# Designing a minibinder for a cyanobacterial redox protein

The target is a redox protein from Cyanophyceae, described as a regulator of disulfide bond formation.

Target sequence, possibly a single domain: MTHLLFQFRLHSRHGVAGDSLSVDVRNGAQEPWQPLEPSLRTPGFRLYLLSLLLCQHHYLVANAAERHLPLAAVDGILSVTASADWMIEAVDGSFQVRLEAADGAPTPELDEPSRAFLERRMKVCPVSRNLPGTVTKSIVVQAAG

Starting binder: NSSSSFSFKSLLKELKSMDPSEFPDSAYAYLKVAALIAIIIAAKGGKLTEEEEIQLDDVMDEAEDLMEEIERRRRQ

Here is the predicted structure of the unmutated complex.
């Protein structure tokens, strides 16, 4: 195999009842998803990639709050492509968000300026910003259907 | 229902049961624990409840004990 693929699947929920977050992981598109439970035995490279996902997710949540978007859920996939020597080549994030307005209010639309703002902010989160300049980065944020 | 993937309770339980010989030295153990603490805090959006702050203190204490035991065994 001439390159490696690592995928992380994130599910987060947000609301007055509290927040939750979970992550699944797989080492290839044909592999089953497995819950990621970070531990003292988790390989360091996997912990590093997890920190990248969590940094992007935090920037999504924080910047949505700054724009007063009532974020209720995030479902995301982070795909990391590396060379056979474990050098990161590409980082691609795809995040679907669900907005949910307060009691009785209409659910706001995730308009294009807001989507572009979130994507731009997530791309420059501290962990993403410190990736080598040779790494291609892509982040897509979409409203869930 | 679903257990939290990111919990100080789980890390504390692991620290209490970890065999010190699985670590080559205390510096390696320190880095792994520090990374896991940072990941847990990040997953919680940088906000800890009072209960979670107490759990973090317990994690720190247990990690210090583990690191001391690793170094003790290396000197024997």
């Amino acid at each position: 195999m001439t390159h490696l693929l690592f995928q992380f699947r994130l599910h987060s929920r947000h609301g007055v009842a509290g927040d939750s977050l979970s992550v699944d992981v797989r080492n290839g598109a044909q592999e089953p998803w497995q819950p990621l439970e970070p531990s003292l035995r988790t390989p360091g490279f996997r912990l590093y990639l997890l920190s990248l996902l969590l940094c992007q997710h935090h920037y999504l949540v924080a910047n949505a709050a700054e724009r007063h978007l009532p974020l209720a859920a995030v479902d995301g996939i982070l795909s990391v492509t590396a060379s056979a020597d474990w050098m990161i080549e590409a980082v691609d994030g795809s995040f679907q968000v669900r907005l949910e307005a307060a009691d009785g209010a209409p659910t706001p639309e995730l308009d294009e300026p807001s989507r572009a703002f979130l994507e731009r902010r997530m791309k420059v989160c501290p962990v993403s910003r410190n990736l080598p300049g040779t790494v291609t980065k892509s982040i897509v944020v979409q409203a869930a259907g | 229902n679903s257990s939290s993937s990111f919990s100080f309770k789980s890390l504390l339980k692991e620290l209490k049961s970890m065999d010190p010989s699985e670590f080559p030295d205390s510096a390696y153990a320190y880095l792994k624990v520090a990374a896991l603490i940072a990941i847990i805090i990040a997953a919680k959006g940088g906000k800890l409840t009072e209960e979670e702050e107490i759990q973090l203190d317990d994690v720190m204490d247990e990690a210090e004990d583990l690191m001391e035991e690793i170094e003790r065994r290396r000197r024997q």

Every structure and binding outcome here is computed rather than measured.

## Candidate 1: S10K

Problem: Binder S10, in helix 1, has no lasting contact with the target. Is the predicted effect of S10K on affinity positive, negative, or null?

Solution: Positive. K10 forms a salt bridge with target E37, probably because lysine supplies the reach and charge that serine lacks. This becomes the working design.

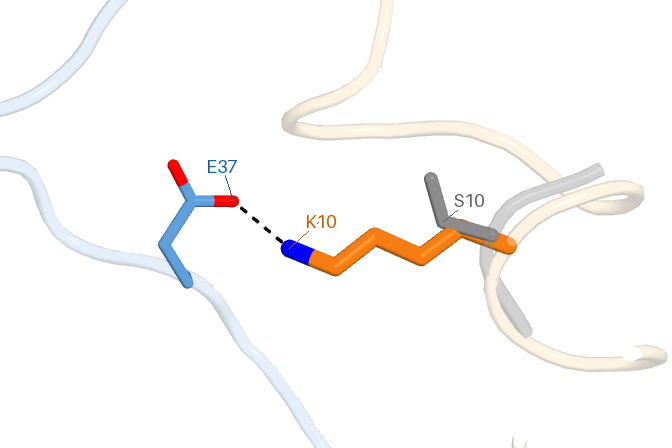
S10K beside target E37, with the old side chain gray, the new one orange and the target blue. In every panel, a dashed line is a polar contact in that particular model; the text follows the consensus of the predictions, so the two can differ.

## Candidate 2: N1Q/K10Y/E22Q/F23L

Problem: Binder K10 pairs with target E37. In the binder's loops, N1 has no steady partner, E22 pairs with target R41, and F23 grazes target L40. How does N1Q/K10Y/E22Q/F23L alter the interaction?

Solution: The predicted interaction is diminished. Both salt bridges disappear, although Q22 hydrogen-bonds to target R41, and binder L11, L15 and L23 no longer meet target L40. Any of these losses could contribute.

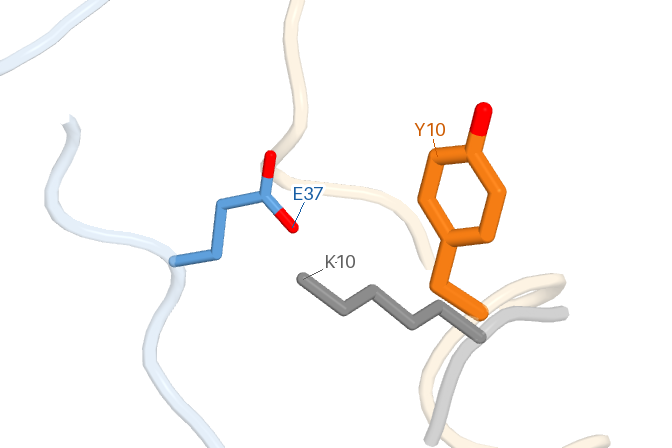
K10Y beside target E37.

## Candidate 3: K10Y

Problem: Here only binder K10, the partner of target E37, changes. Does the K10Y variant bind more tightly than the working design?

Solution: No, it is predicted to bind less tightly. Y10 only brushes target P38 and S39, while binder E14 gains a hydrogen bond to that serine. Neither seems to make up for the lost charge pair.

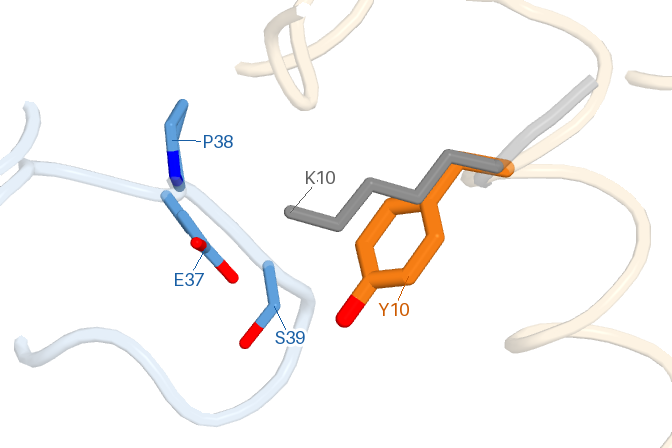
K10Y with target E37, P38 and S39.

## Candidate 4: K10Q/L36G

Problem: Binder K10 pairs with target E37, while L36, in helix 2, nestles against target P38, S39, L40 and L47. How does K10Q/L36G change affinity?

Solution: It is expected to lower it sharply, and no reliable bound structure emerges. Glycine probably leaves a cavity and loosens the helix, but the charge at position 10 goes too, so the causes cannot be separated.

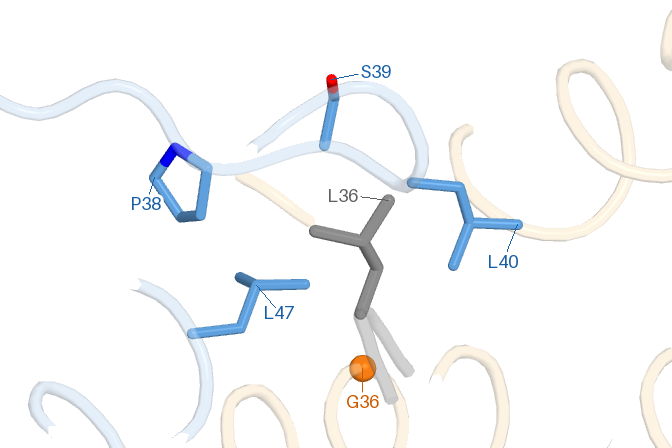
L36G with target P38, S39, L40 and L47.

## Candidate 5: S5A/A42L

Problem: Binder S5, in the opening loop, skims target L36, E37 and P38. Binder A42, in helix 2, rests on target L54. What is the binding outcome of S5A/A42L?

Solution: Improved binding is predicted, and both mutations join the working design. A5 keeps the same light contacts, while L42 reaches target L54, C55 and H58. Leucine's wider coverage of this target helix is the likelier explanation, though neither mutation is tested alone.

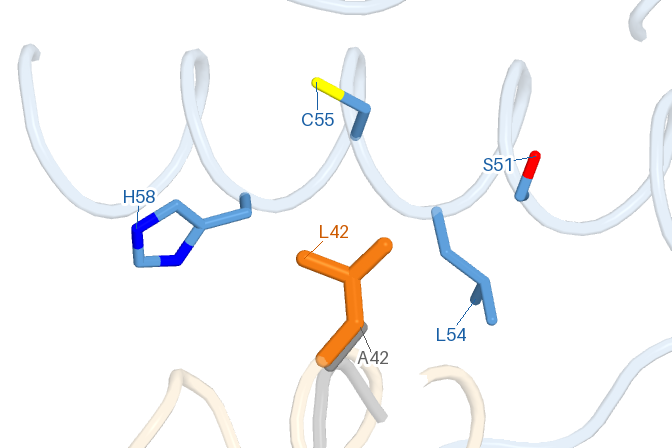
A42L with target S51, L54, C55 and H58.

## Candidate 6: F23A/I39V

Problem: Binder F23 now leans on target L40, and I39, in helix 2, lies against target L47 and L50. Is the effect of F23A/I39V on affinity positive, negative, or null?

Solution: Negative, by prediction. A23 loses target L40, V39 keeps only target L50, and binder L42 slips off target H58. Trimming two side chains probably leaves less hydrophobic surface buried.

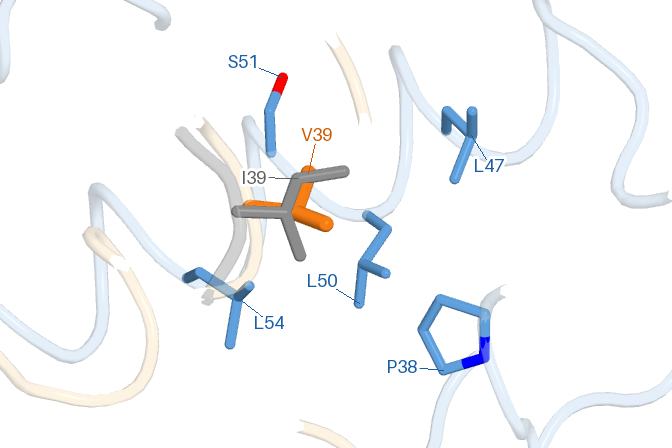
I39V with nearby target residues, including L47, L50 and L54.

## Candidate 7: S2Y/A5Y/I39T/A43M

Problem: In the binder's opening loop, S2 meets target S20 and A5 skims target L36 through P38. In helix 2, I39 covers target L47 and L50, and A43 grazes target L21 and L54. How does S2Y/A5Y/I39T/A43M alter the interaction?

Solution: The modelled interaction is greatly diminished, and the binder's placement becomes uncertain. Three larger side chains may crowd the interface, and polar threonine may suit the target's leucines poorly.

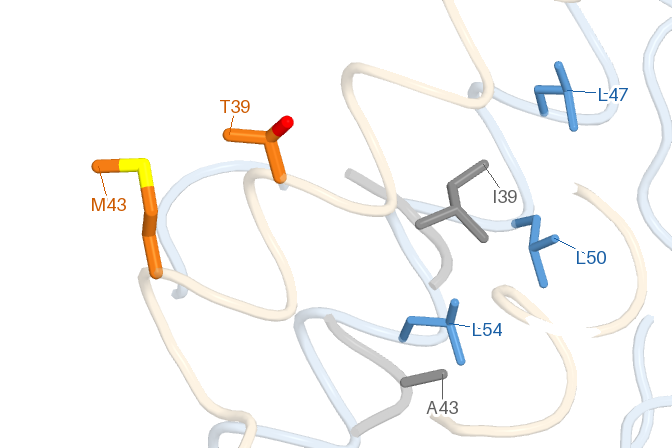
I39T and A43M laid onto the earlier design's pose, with target L47, L50 and L54.

## Candidate 8: L36Q/I39V

Problem: Binder L36 sits against target P38 through L40 and L47, and binder I39 against target L47 and L50. Does the L36Q/I39V variant bind more tightly than the working design?

Solution: No, far less tightly in the prediction, which yields no trustworthy complex. Glutamine puts a polar amide in a largely hydrophobic site, plausibly compounding the shorter reach of valine.

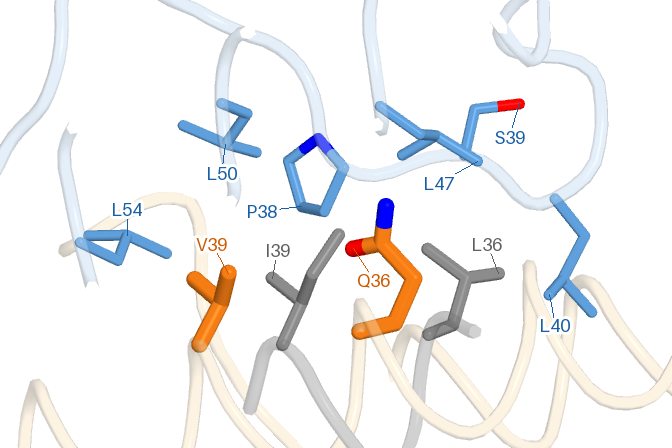
L36Q/I39V with target P38, S39, L40, L47, L50 and L54.

## Candidate 9: L15F/K32R

Problem: Binder L15, in helix 1, contacts target L40. Binder K32, in helix 2, hydrogen-bonds to the backbone of target L40 and T42 and lies along target L40 and L47. How does L15F/K32R change affinity?

Solution: It lowers predicted affinity substantially. Yet both new residues still contact target L40, and R32 keeps the backbone bonds, losing only target L47. The contacts do not explain so large a drop, though the extra bulk may fit poorly.

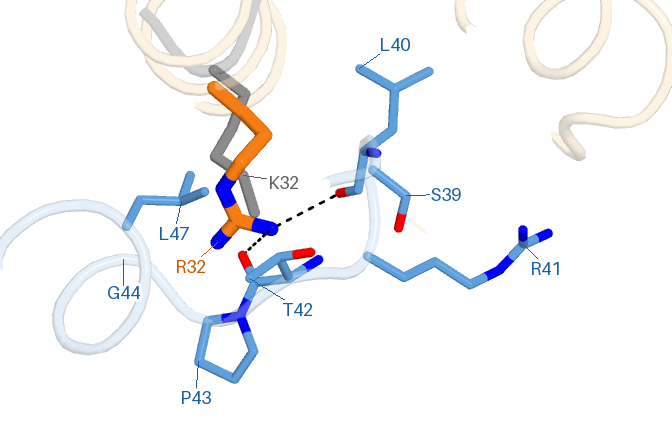
K32R with target S39 through G44 and L47.

## Candidate 10: E14D/F23Y

Problem: Binder E14, in helix 1, rests against target S39 and L40 and hydrogen-bonds to the latter's backbone. Binder F23 touches the same leucine. What is the binding outcome of E14D/F23Y?

Solution: Impaired binding is predicted. Y23 gains a backbone hydrogen bond to target L40, but D14 loses its own, along with its contact to target S39. Binder K10 still touches target E37, without the salt bridge. Aspartate may be too short here, though tyrosine could share the blame.

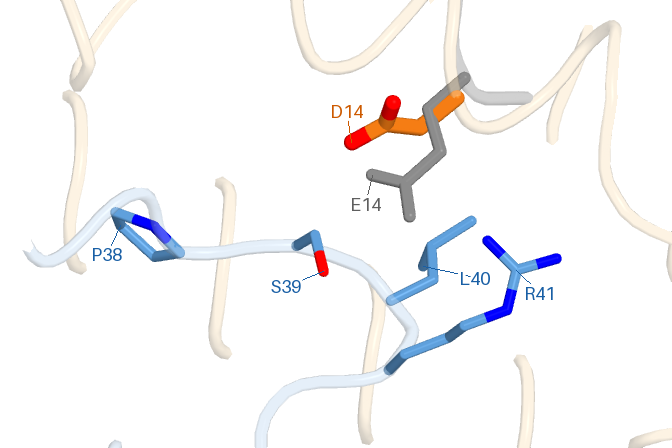
E14D with target P38, S39, L40 and R41.

## Candidate 11: M18I/Y28E/V33I/E52D

Problem: Binder loop residue M18 contacts target L40 and R41, and V33, in helix 2, grazes target L40. Binder Y28 (helix 2) and E52 (helix 3) have no steady target partners. Is the effect of M18I/Y28E/V33I/E52D on affinity positive, negative, or null?

Solution: The computed effect is positive, and the working design takes all four. I18 keeps only target L40, I33 still grazes it, and E28 and D52 stay clear of the target. These contacts offer no obvious reason for the gain.

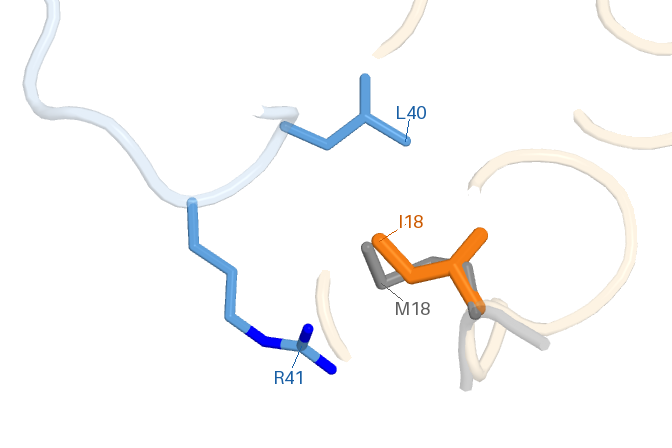
M18I with target L40 and R41.

## Candidate 12: A5Y/I39T

Problem: Binder A5 now rests on target E37, and binder I39 on target L47 and L50. How does A5Y/I39T alter the interaction?

Solution: The predicted interaction is greatly diminished. Y5 spreads over target S22, P35 and E37, and binder A43 settles on target L54, but T39 loses target L47. A polar group among leucines may cost more than the new contacts return, or the tyrosine may itself be a poor fit.

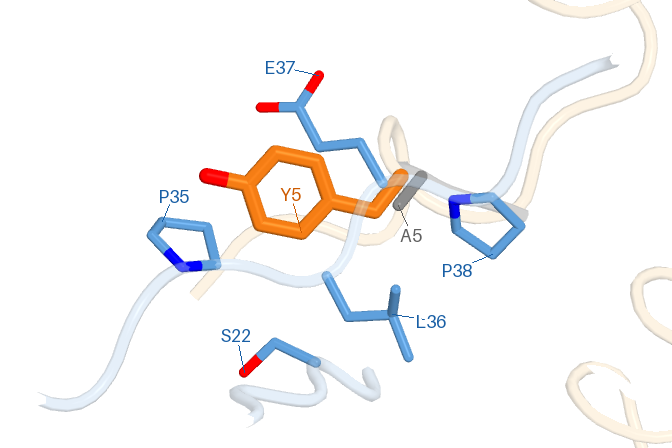
A5Y with target S22 and P35 through P38.

## Candidate 13: L36K/L42H

Problem: Binder L36 fits against target P38 through L40 and L47, while binder L42 covers target L54, C55 and H58. Does the L36K/L42H variant bind more tightly than the working design?

Solution: No, its expected binding is far weaker, with no dependable docking arrangement. Burying a charged lysine or a polar histidine means stripping away water, a cost these mostly hydrophobic sites probably cannot repay.

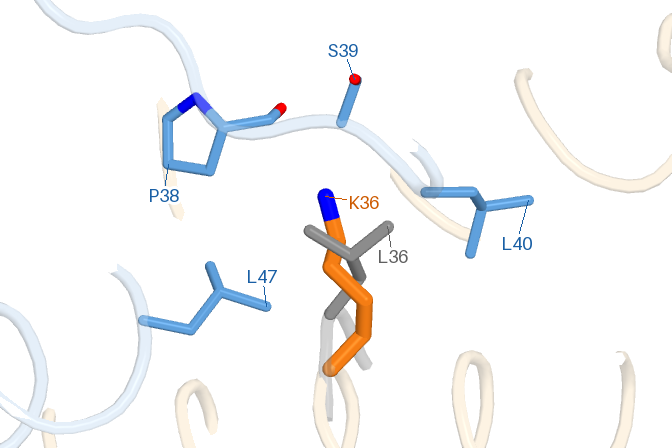
L36K with target P38, S39, L40 and L47.

## Candidate 14: I18Y/E22R

Problem: Binder I18 touches target L40, and binder E22 forms a salt bridge with target R41. How does I18Y/E22R change affinity?

Solution: It leaves predicted affinity about unchanged, so the working design stays. R22 puts a like charge near target R41, while Y18 contacts both target L40 and R41. The added packing may offset the repulsion, or this salt bridge may matter little.

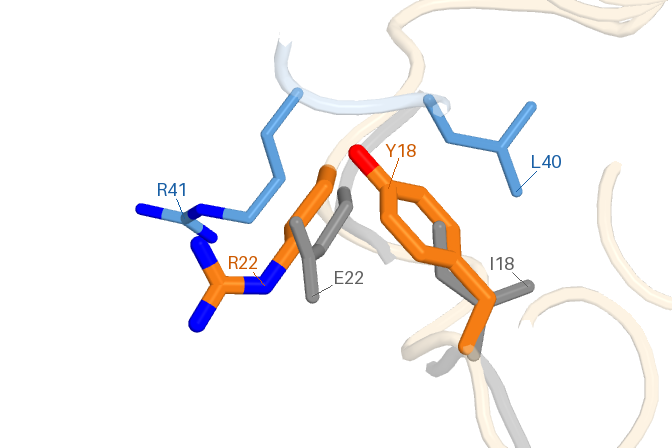
I18Y/E22R with target L40 and R41.

## Candidate 15: I18Q/K32N

Problem: Binder I18 and K32 both touch target L40, and K32 also reaches target L47 and bonds to the backbone of target L40 and T42. What is the binding outcome of I18Q/K32N?

Solution: Severely impaired binding is predicted. Q18 keeps its contact and hydrogen-bonds to target R41, and binder I39 gains target S51 and L54. However, N32 merely brushes target L40, and binder F23 loses it. Asparagine is probably too short to reproduce lysine's backbone bonds.

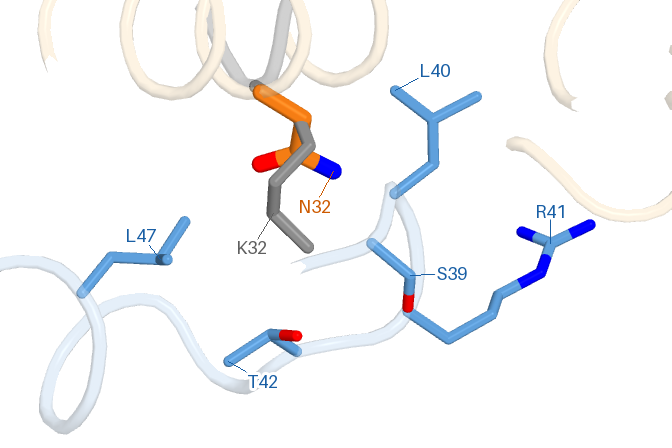
K32N with target S39 through T42 and L47.

## Candidate 16: Y30K/A38R

Problem: Binder Y30 and A38, both in helix 2, make no sustained contact with the target. Is the effect of Y30K/A38R on affinity positive, negative, or null?

Solution: Positive, as modelled, and both enter the working design. Neither new side chain engages the target, although binder I39 gains target L54. The benefit may be indirect, through a small shift of the helix or the added positive charge.

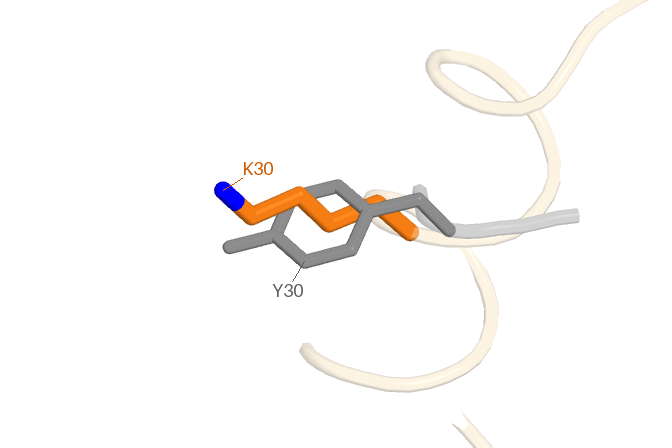
Y30K, with no target residue close enough to draw.

## Candidate 17: N1I/F23Y/K32E/K47L

Problem: Binder loop residues N1 and K47 graze target D19, with N1 also skimming target S20. Binder F23 contacts target L40, while binder K32 lies along target L40 and L47 and bonds to the backbone of target L40 and T42. How does N1I/F23Y/K32E/K47L alter the interaction?

Solution: The predicted interaction is greatly diminished, and no convincing complex forms. Charged glutamate cannot donate lysine's hydrogen bonds, which makes K32E a plausible cause, though the other mutations may contribute.

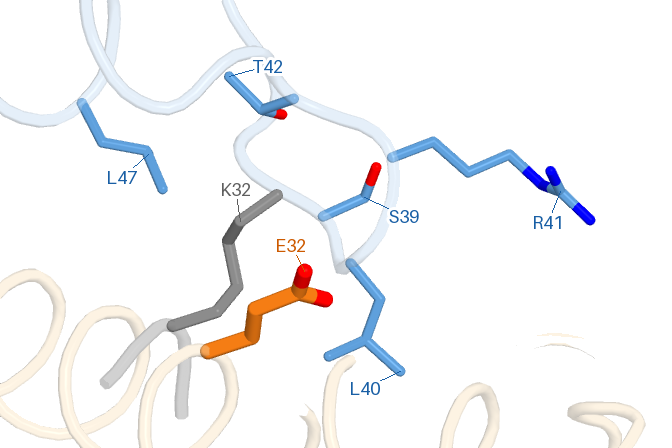
K32E with target S39 through T42 and L47.

## The final design

Candidate 16 is the best overall, with far better predicted binding than the start. It carries S5A/S10K/M18I/Y28E/Y30K/V33I/A38R/A42L/E52D.

Final sequence: NSSSAFSFKKLLKELKSIDPSEFPDSAEAKLKIAALIRIIILAKGGKLTEEDEIQLDDVMDEAEDLMEEIERRRRQ

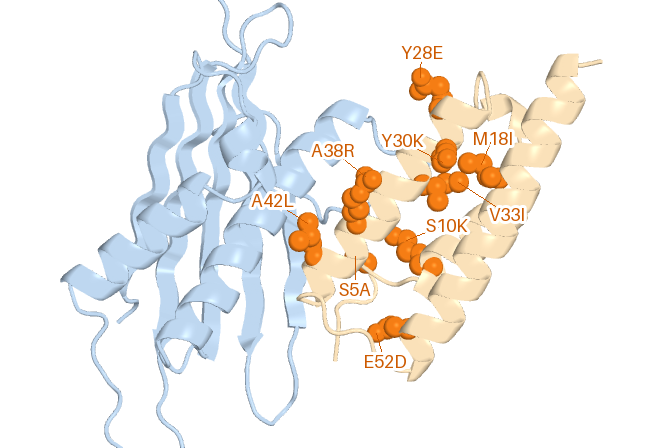
The final complex, with the target pale blue, the binder pale orange and the mutated side chains as orange spheres.

## What this target wants

The predictions favor a hydrophobic stripe on binder helix 2, where L36, I39 and L42 run from the target's P38 to L40 loop segment across its L47, L50, L54, C55 and H58. Binder L11, L15, I18 and F23 surround target L40. Binder F6 covers target L21, V23 and P38, though it is never varied.

They also favor long polar side chains around the target's loop: lysine at binder position 10 for target E37, and glutamate at 14 and lysine at 32 for the target backbone. Binder positions 18 and 22 look more tolerant.

They argue against tyrosine at binder position 10, smaller or more polar residues at 36 and 39, and replacing K32, even with arginine. Only position 10 is tested alone, so the other preferences are inferred from combined mutations.